Designing a nanobody against a DUF952 protein

The target was a DUF952 domain-containing protein from Alphaproteobacteria, possibly one domain of a longer chain.

Target sequence: MTAVFKILSLDDWADARRAGVVAPAPIDVKDGCIHLSAEDQVLETARLHFAGRDDLVAVEFAAEDFGDALKWEASRGGALFPHLYAPLPASKAIRARRLSRRISGRYELGEVVS

Starting nanobody: QVQLQESGGGLVQAGGSLRLSCAASGRISSNFAMGWFRQAPGKEREFVTAIFLLTGGANYADSVKGRFTISRDNAKNTAYLQMNSLKPEDTAVYYCAGIQFYPGNGGKPYFYWGQGTQVTVSS

Modelled complex:
Amino acid sequence: MTAVFKILSLDDWADARRAGVVAPAPIDVKDGCIHLSAEDQVLETARLHFAGRDDLVAVEFAAEDFGDALKWEASRGGALFPHLYAPLPASKAIRARRLSRRISGRYELGEVVS
Amino acid sequence: QVQLQESGGGLVQAGGSLRLSCAASGRISSNFAMGWFRQAPGKEREFVTAIFLLTGGANYADSVKGRFTISRDNAKNTAYLQMNSLKPEDTAVYYCAGIQFYPGNGGKPYFYWGQGTQVTVSS
Repeated sequence: MTAVFKILSLDDWADARRAGVVAPAPIDVKDGCIHLSAEDQVLETARLHFAGRDDLVAVEFAAEDFGDALKWEASRGGALFPHLYAPLPASKAIRARRLSRRISGRYELGEVVS
Repeated sequence: QVQLQESGGGLVQAGGSLRLSCAASGRISSNFAMGWFRQAPGKEREFVTAIFLLTGGANYADSVKGRFTISRDNAKNTAYLQMNSLKPEDTAVYYCAGIQFYPGNGGKPYFYWGQGTQVTVSS
């Protein structure tokens, strides 16, 4: 099983569970795919794009659940990032963990919140 | 405002097929997703399938993979659910769902639900 993650606010994750799907973020809408992170990418993504936020969760999914709709595509720097070209059902979430921000401003994965 | 018009459904024998339709009207964006959830009596609503209208990429619940196929017709802003090899456990009310996000709005996405269509699979 290859883990992939979506970073959401606690409120957006609650909305996703109520509705049954994760709404695309603005960048997802712009690019036409849902941006996900590999396990070794998620903390850097939080640091680079969500800095200063204390209301975040990383929601874990299995890459294998998405078949051909999940593509590993190069972004800046040459690393492959998982892009999902289909809607993201909340019911496929394995768990959600709080992204805890250290005093340094670095993120770490924290407690399971669902 | 988006409205969803559902059609299809009904009674069918086990092993049979049905086709559901869901047409979206109103202002929709290019990122609009459509899909179906279902709810059997006494059970919680469960995800069945969804498709991005823009890309055609779709996901399916494990319980329906290989039997159900979602497709779309972007000229009509309509999603279709072809349900084959139906089983009594597929009996439920099927709700069309839509999600719209306005790219320049910065706000939360809008979720839209149809009124539901009964599907009954007799043994």

The site lay mainly on two target loops, G20 to V29 and Y85 to P89, rich in proline and small nonpolar residues, with charged D15, R18 and K92 on adjoining helices. The nanobody met it with both its CDR loops and its framework. Numbering runs sequentially along each chain, without an antibody scheme, and every substitution was in the binder. All structures and effects on binding were computed, not measured, and reflect how a model judged each interface.

1. All told, the design with F52W and Y110Q was predicted to bind far more weakly than the start. Binder F52, in CDR2, had rested against target P24, I34, Y85, A86 and P87, while Y110, in CDR3, had no steady contact. The variant could not be placed reliably. Tryptophan may have been too bulky, but the two substitutions could not be separated here.

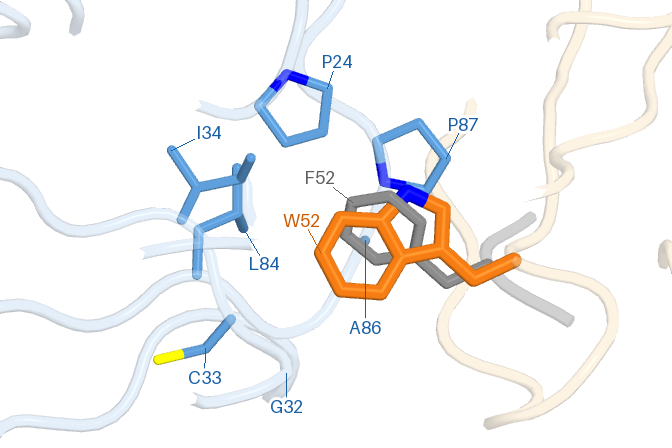
F52W beside target P24, I34, A86 and P87, with the old side chain gray, the new one orange and target residues blue. Each close-up shows one of several predicted models, with close polar atoms joined by dashes; the discussion ignores those that don't recur across predictions.

2. When F52V was introduced into the starting design, predicted binding declined sharply, and no dependable binding arrangement emerged. Valine kept the nonpolar character but probably lacked the reach and flat face with which phenylalanine had spanned both target loops.

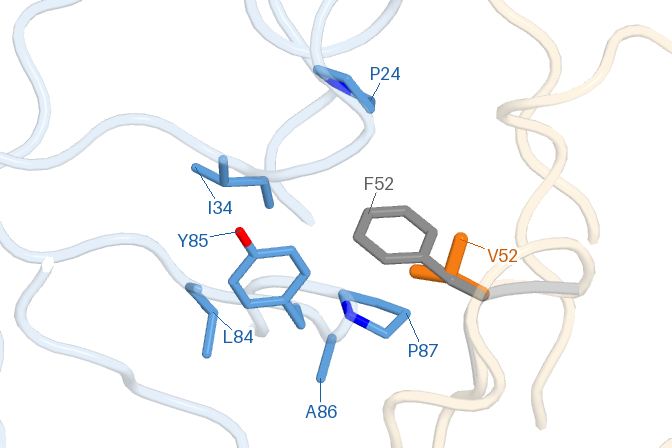
F52V laid onto the earlier design's pose, near target P24, I34, Y85 and P87.

3. With A58L and F111Y, the modelled interaction was disfavoured. In CDR2, binder A58 had grazed target A86, and leucine only brushed a wider patch. In CDR3, Y111 kept the contact with target A19 but traded packing on V21 for a hydrogen bond to its backbone. Elsewhere, binder T55 and Y60 lost their hydrogen bonds and D62 lost its salt bridge to target K92. Those losses may have outweighed the new bond, though neither substitution could be blamed individually.

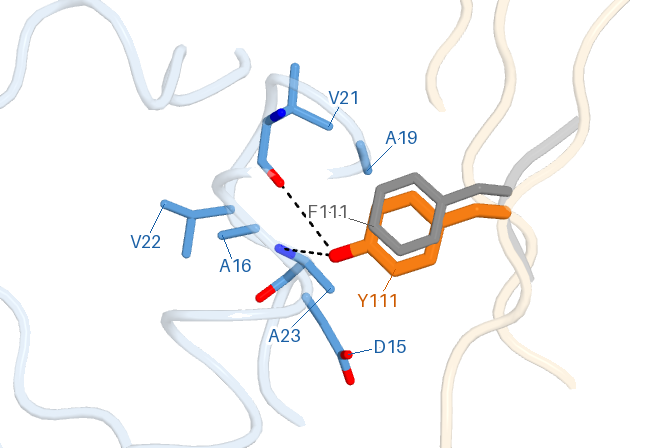
F111Y with target D15, A19, V21 and A23.

4. F52Y and F111W were tried together, and binding dropped, according to the model. Binder W111 touched target A19 and V21, just as phenylalanine had. Y52 stayed on target Y85, A86 and P87 but let go of P24 and I34, and binder F101 left target A25. The larger aromatics had added no partners, and the start remained the working design.

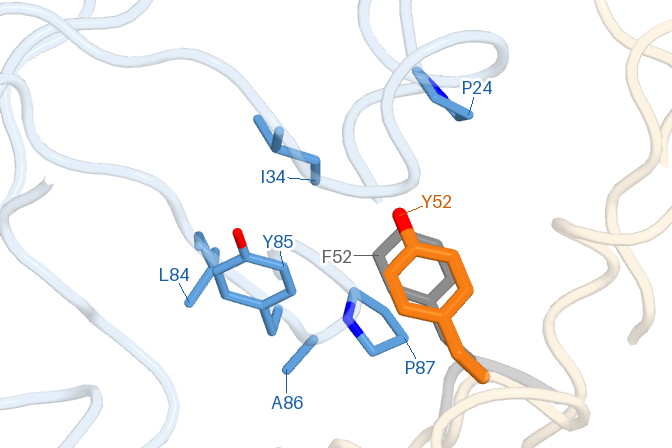
F52Y with target P24, I34, Y85 and P87.

5. Overall, the N31L design was predicted to bind more strongly. Binder N31, in CDR1, had touched target V29, yet leucine made no steady contact. Instead, neighbouring binder F32 settled against target P24 and V29, and F111 reached target A23. Meanwhile, binder F52 left target P24, F101 left A25, and T55 lost its hydrogen bond. The benefit seemed indirect, perhaps a shift in CDR1 that brought an aromatic ring onto nonpolar surface. N31L was carried into the working design.

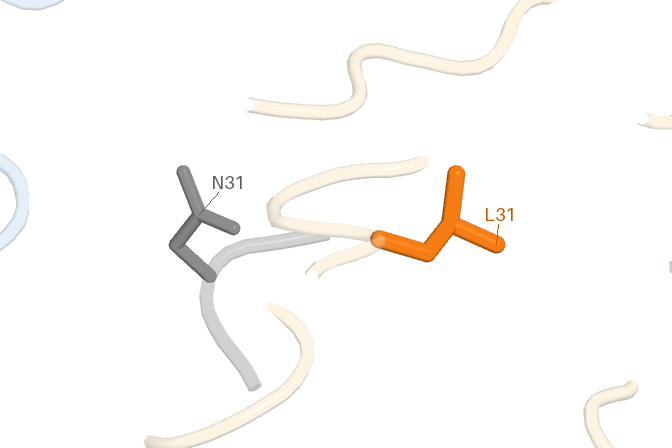
N31L with the old binder laid onto the new pose and no target residue close enough to draw.

6. When A58V entered the working design, predicted binding fell steeply. Binder A58 had only skimmed target Y85 and A86, and with valine the model found no convincing complex. Branching next to the backbone might have disturbed CDR2, but such light contacts did not explain so large a loss.

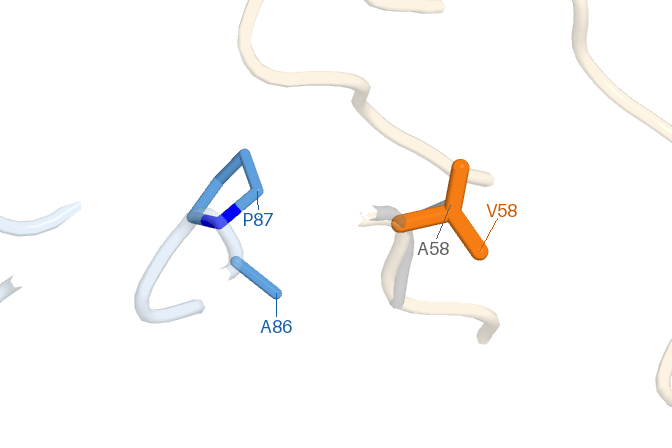
A58V near target A86 and P87.

7. Under F52W, this time on its own, the computed interaction was strongly disfavoured. The working design's F52 lay against target I34, Y85, A86 and P87, whereas the tryptophan variant had no reliable placement. The larger double ring was thus enough to cause a loss without Y110Q, presumably because it fitted poorly.

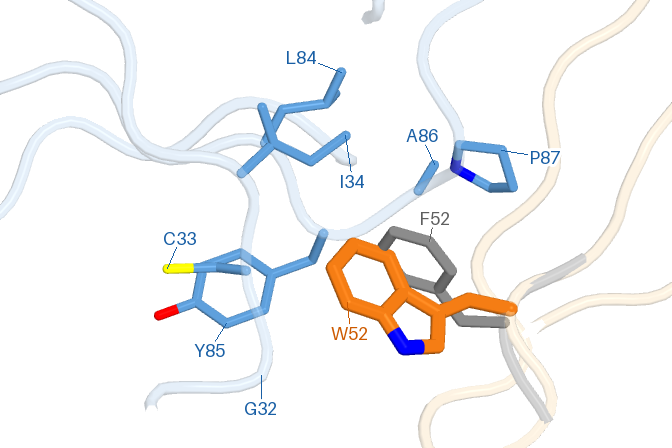
F52W with target I34, Y85, A86 and P87.

8. F52N was tried, and modelled binding dropped a long way, leaving the complex uncertain. Asparagine offered a short polar amide where the binder's ring had covered target isoleucine, alanine and proline. It probably covered less surface and found little to satisfy its hydrogen-bonding groups.

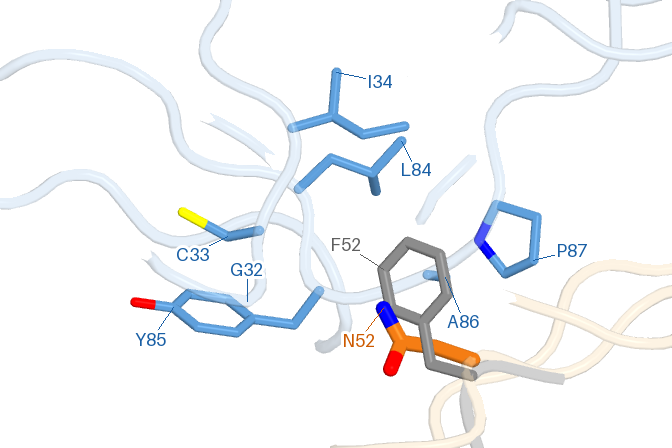
F52N with target I34, Y85, A86 and P87.

9. All told, the F52Y design was expected to bind much more weakly, and it yielded no trustworthy arrangement. Tyrosine added only a hydroxyl to the binder's ring. That suggested the space by target I34 and Y85 had little tolerance for extra length or polarity.

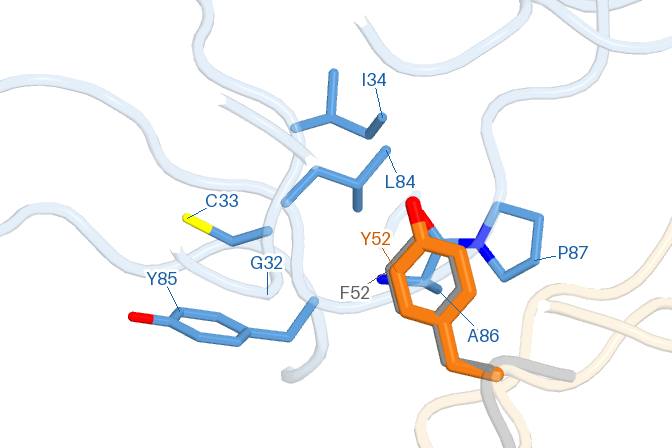
F52Y beside target I34, L84, Y85 and P87.

10. When G107M was introduced, predicted binding held about steady. This CDR3 position of the binder brushed target P26 as either glycine or methionine, so the long side chain found little to cover. Binder K108 lost a salt bridge the working design made with target D12, with no clear overall cost. The substitution was not kept.

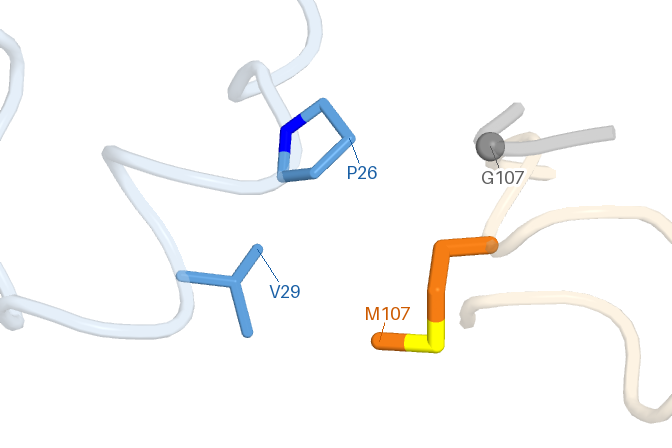
G107M near target P26 and V29.

11. With F52G, the predicted interaction was heavily disfavoured, and the model could not settle on a complex. Glycine removed the binder side chain that had met target I34 and Y85 through P87. It likely left a gap and may also have loosened CDR2.

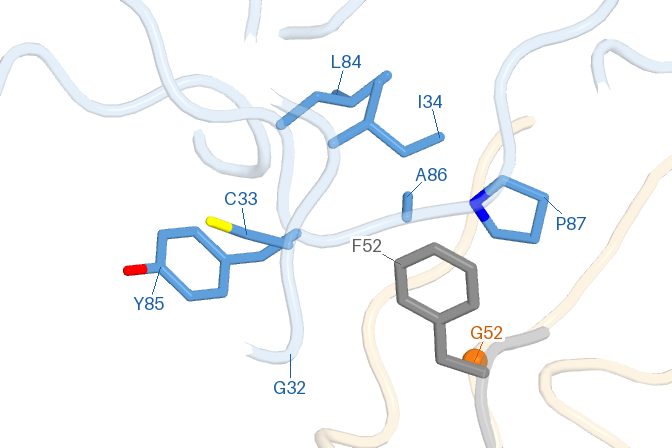
F52G with target I34, Y85, A86 and P87.

12. N59V was tried, and binding rose markedly in the model. Binder N59, in CDR2, had hydrogen-bonded to the backbone of target P87 and touched P89. Valine gave up that bond but nestled against target F66, P87, P89 and K92. An aromatic ring, two prolines and a lysine's hydrocarbon stem apparently suited a compact nonpolar group better than an amide. N59V joined N31L in the working design.

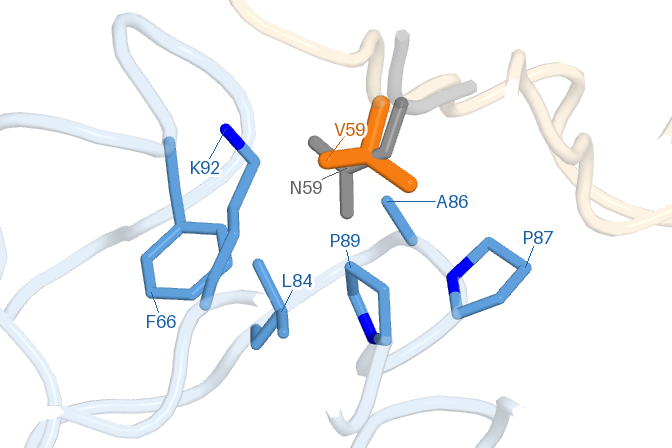
N59V among target F66, P87, P89 and K92.

13. Overall, F52V on this new background was predicted to bind far more weakly. Binder V52 retained target A86 and P87 but lost I34 and Y85, supporting the idea that valine was too short. A like-charge approach between binder D62 and target D65 also disappeared, but any relief was evidently insufficient.

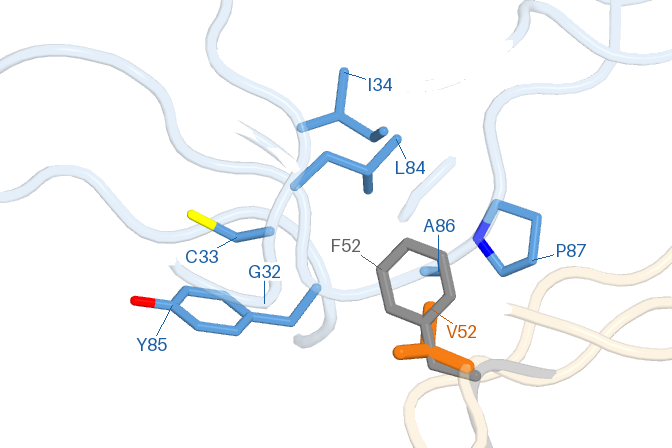
F52V with target I34, Y85, A86 and P87.

14. When A33I and F101G were introduced together, predicted binding improved. In CDR1, binder A33 had scarcely reached target P87, whereas isoleucine lay against both P24 and P87. In CDR3, glycine gave up phenylalanine's packing on target P26 and V29 and only grazed P24 and V29. Binder F37, F47 and I99 gained contacts with target A19, V21 and A23, respectively, and binder D62 no longer sat close to target D65. Filling one space while clearing another may have allowed closer seating, but neither substitution was tested alone. Both were carried forward.

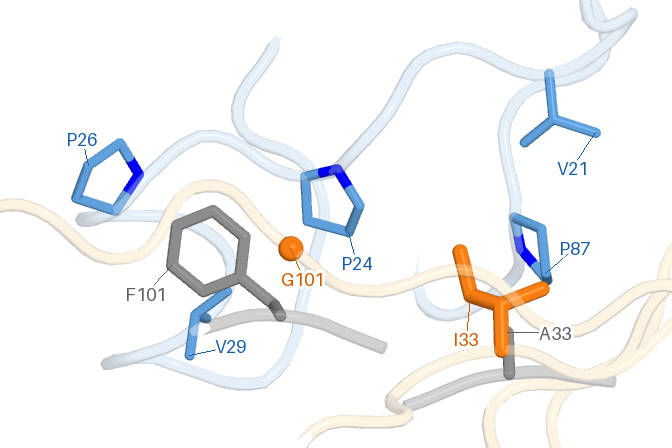
F101G and A33I with target V21, P24, P26, V29 and P87.

15. Under A50Y, the modelled interaction was strongly disfavoured. Binder A50, in CDR2, had touched target P87. Tyrosine kept that contact, reached target V21 and hydrogen-bonded to the backbone of A19. However, binder framework residue F37 lost target A19 and V21, and F47 lost V21. The large ring appeared to win its contacts by displacing existing ones.

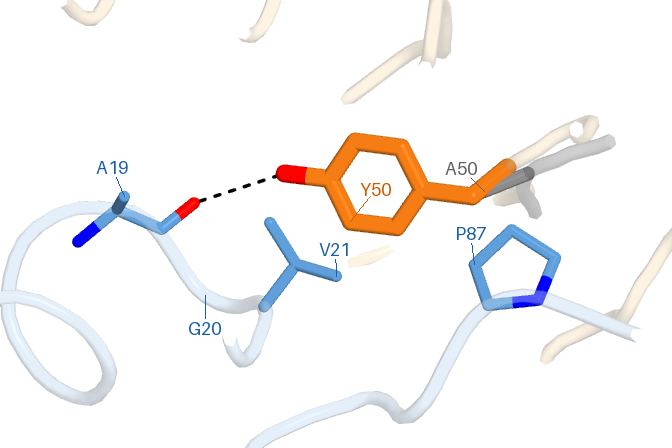
A50Y with target A19, G20, V21 and P87.

16. G104N was tried, and computed binding stayed about level. Binder G104, in CDR3, had lightly touched target P26, and asparagine made fuller contact. A polar amide against a proline ring probably offered little, and the working design stood unchanged.

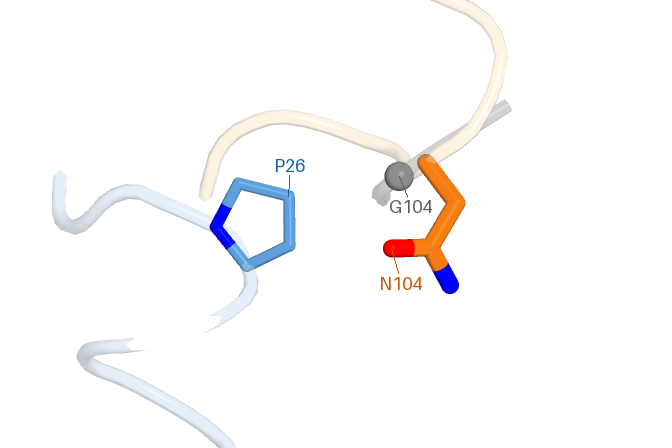
G104N beside target P26.

The best design overall carried N31L, A33I, N59V and F101G. It was predicted to bind far better than the start, with a confidently modelled interface.

Final nanobody: QVQLQESGGGLVQAGGSLRLSCAASGRISSLFIMGWFRQAPGKEREFVTAIFLLTGGAVYADSVKGRFTISRDNAKNTAYLQMNSLKPEDTAVYYCAGIQGYPGNGGKPYFYWGQGTQVTVSS

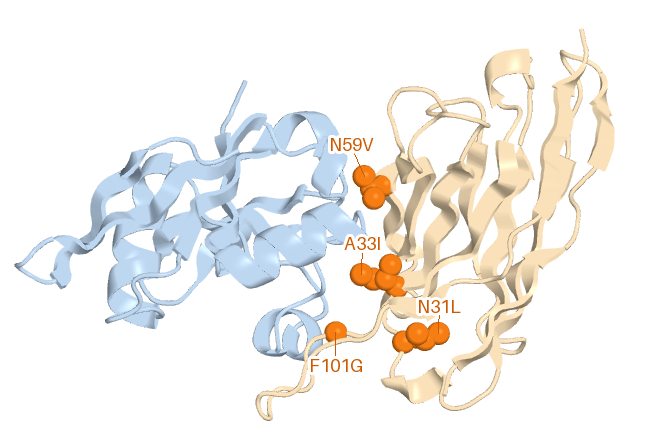
The whole final complex, with the target pale blue, the binder pale orange and the side chains that differ from the start as orange spheres.

What the predictions favoured against this target was closely fitted nonpolar packing, especially around target P87. The clearest requirement was phenylalanine at binder position 52, against target I34 and Y85 through P87, since every replacement tried fared worse. Valine at binder 59 suited the patch formed by target F66, P87, P89 and K92, and small alanine at 50 seemed to leave room for binder F37 and F47. Leucine at binder 31 apparently helped indirectly, while isoleucine at 33 and glycine at 101 were favoured as a pair.

On the other target loop, binder F32, I99, P109 and F111 supplied further nonpolar contacts, and Y102 lay along target A23 through P26 while hydrogen-bonding to D12. Binder K108 paired with target D12 and D15, binder D62 with target K92, and binder R45 with the backbone of target R18. These residues were part of the modelled interface, though none was varied alone.

The predictions argued against replacing binder F52, putting a bulky ring at 50 or putting valine at 58. Larger side chains at 104 and 107 brought no clear gain, and neither design that enlarged F111 improved. Above all, they discouraged buying a new hydrogen bond at the expense of the packing already in place.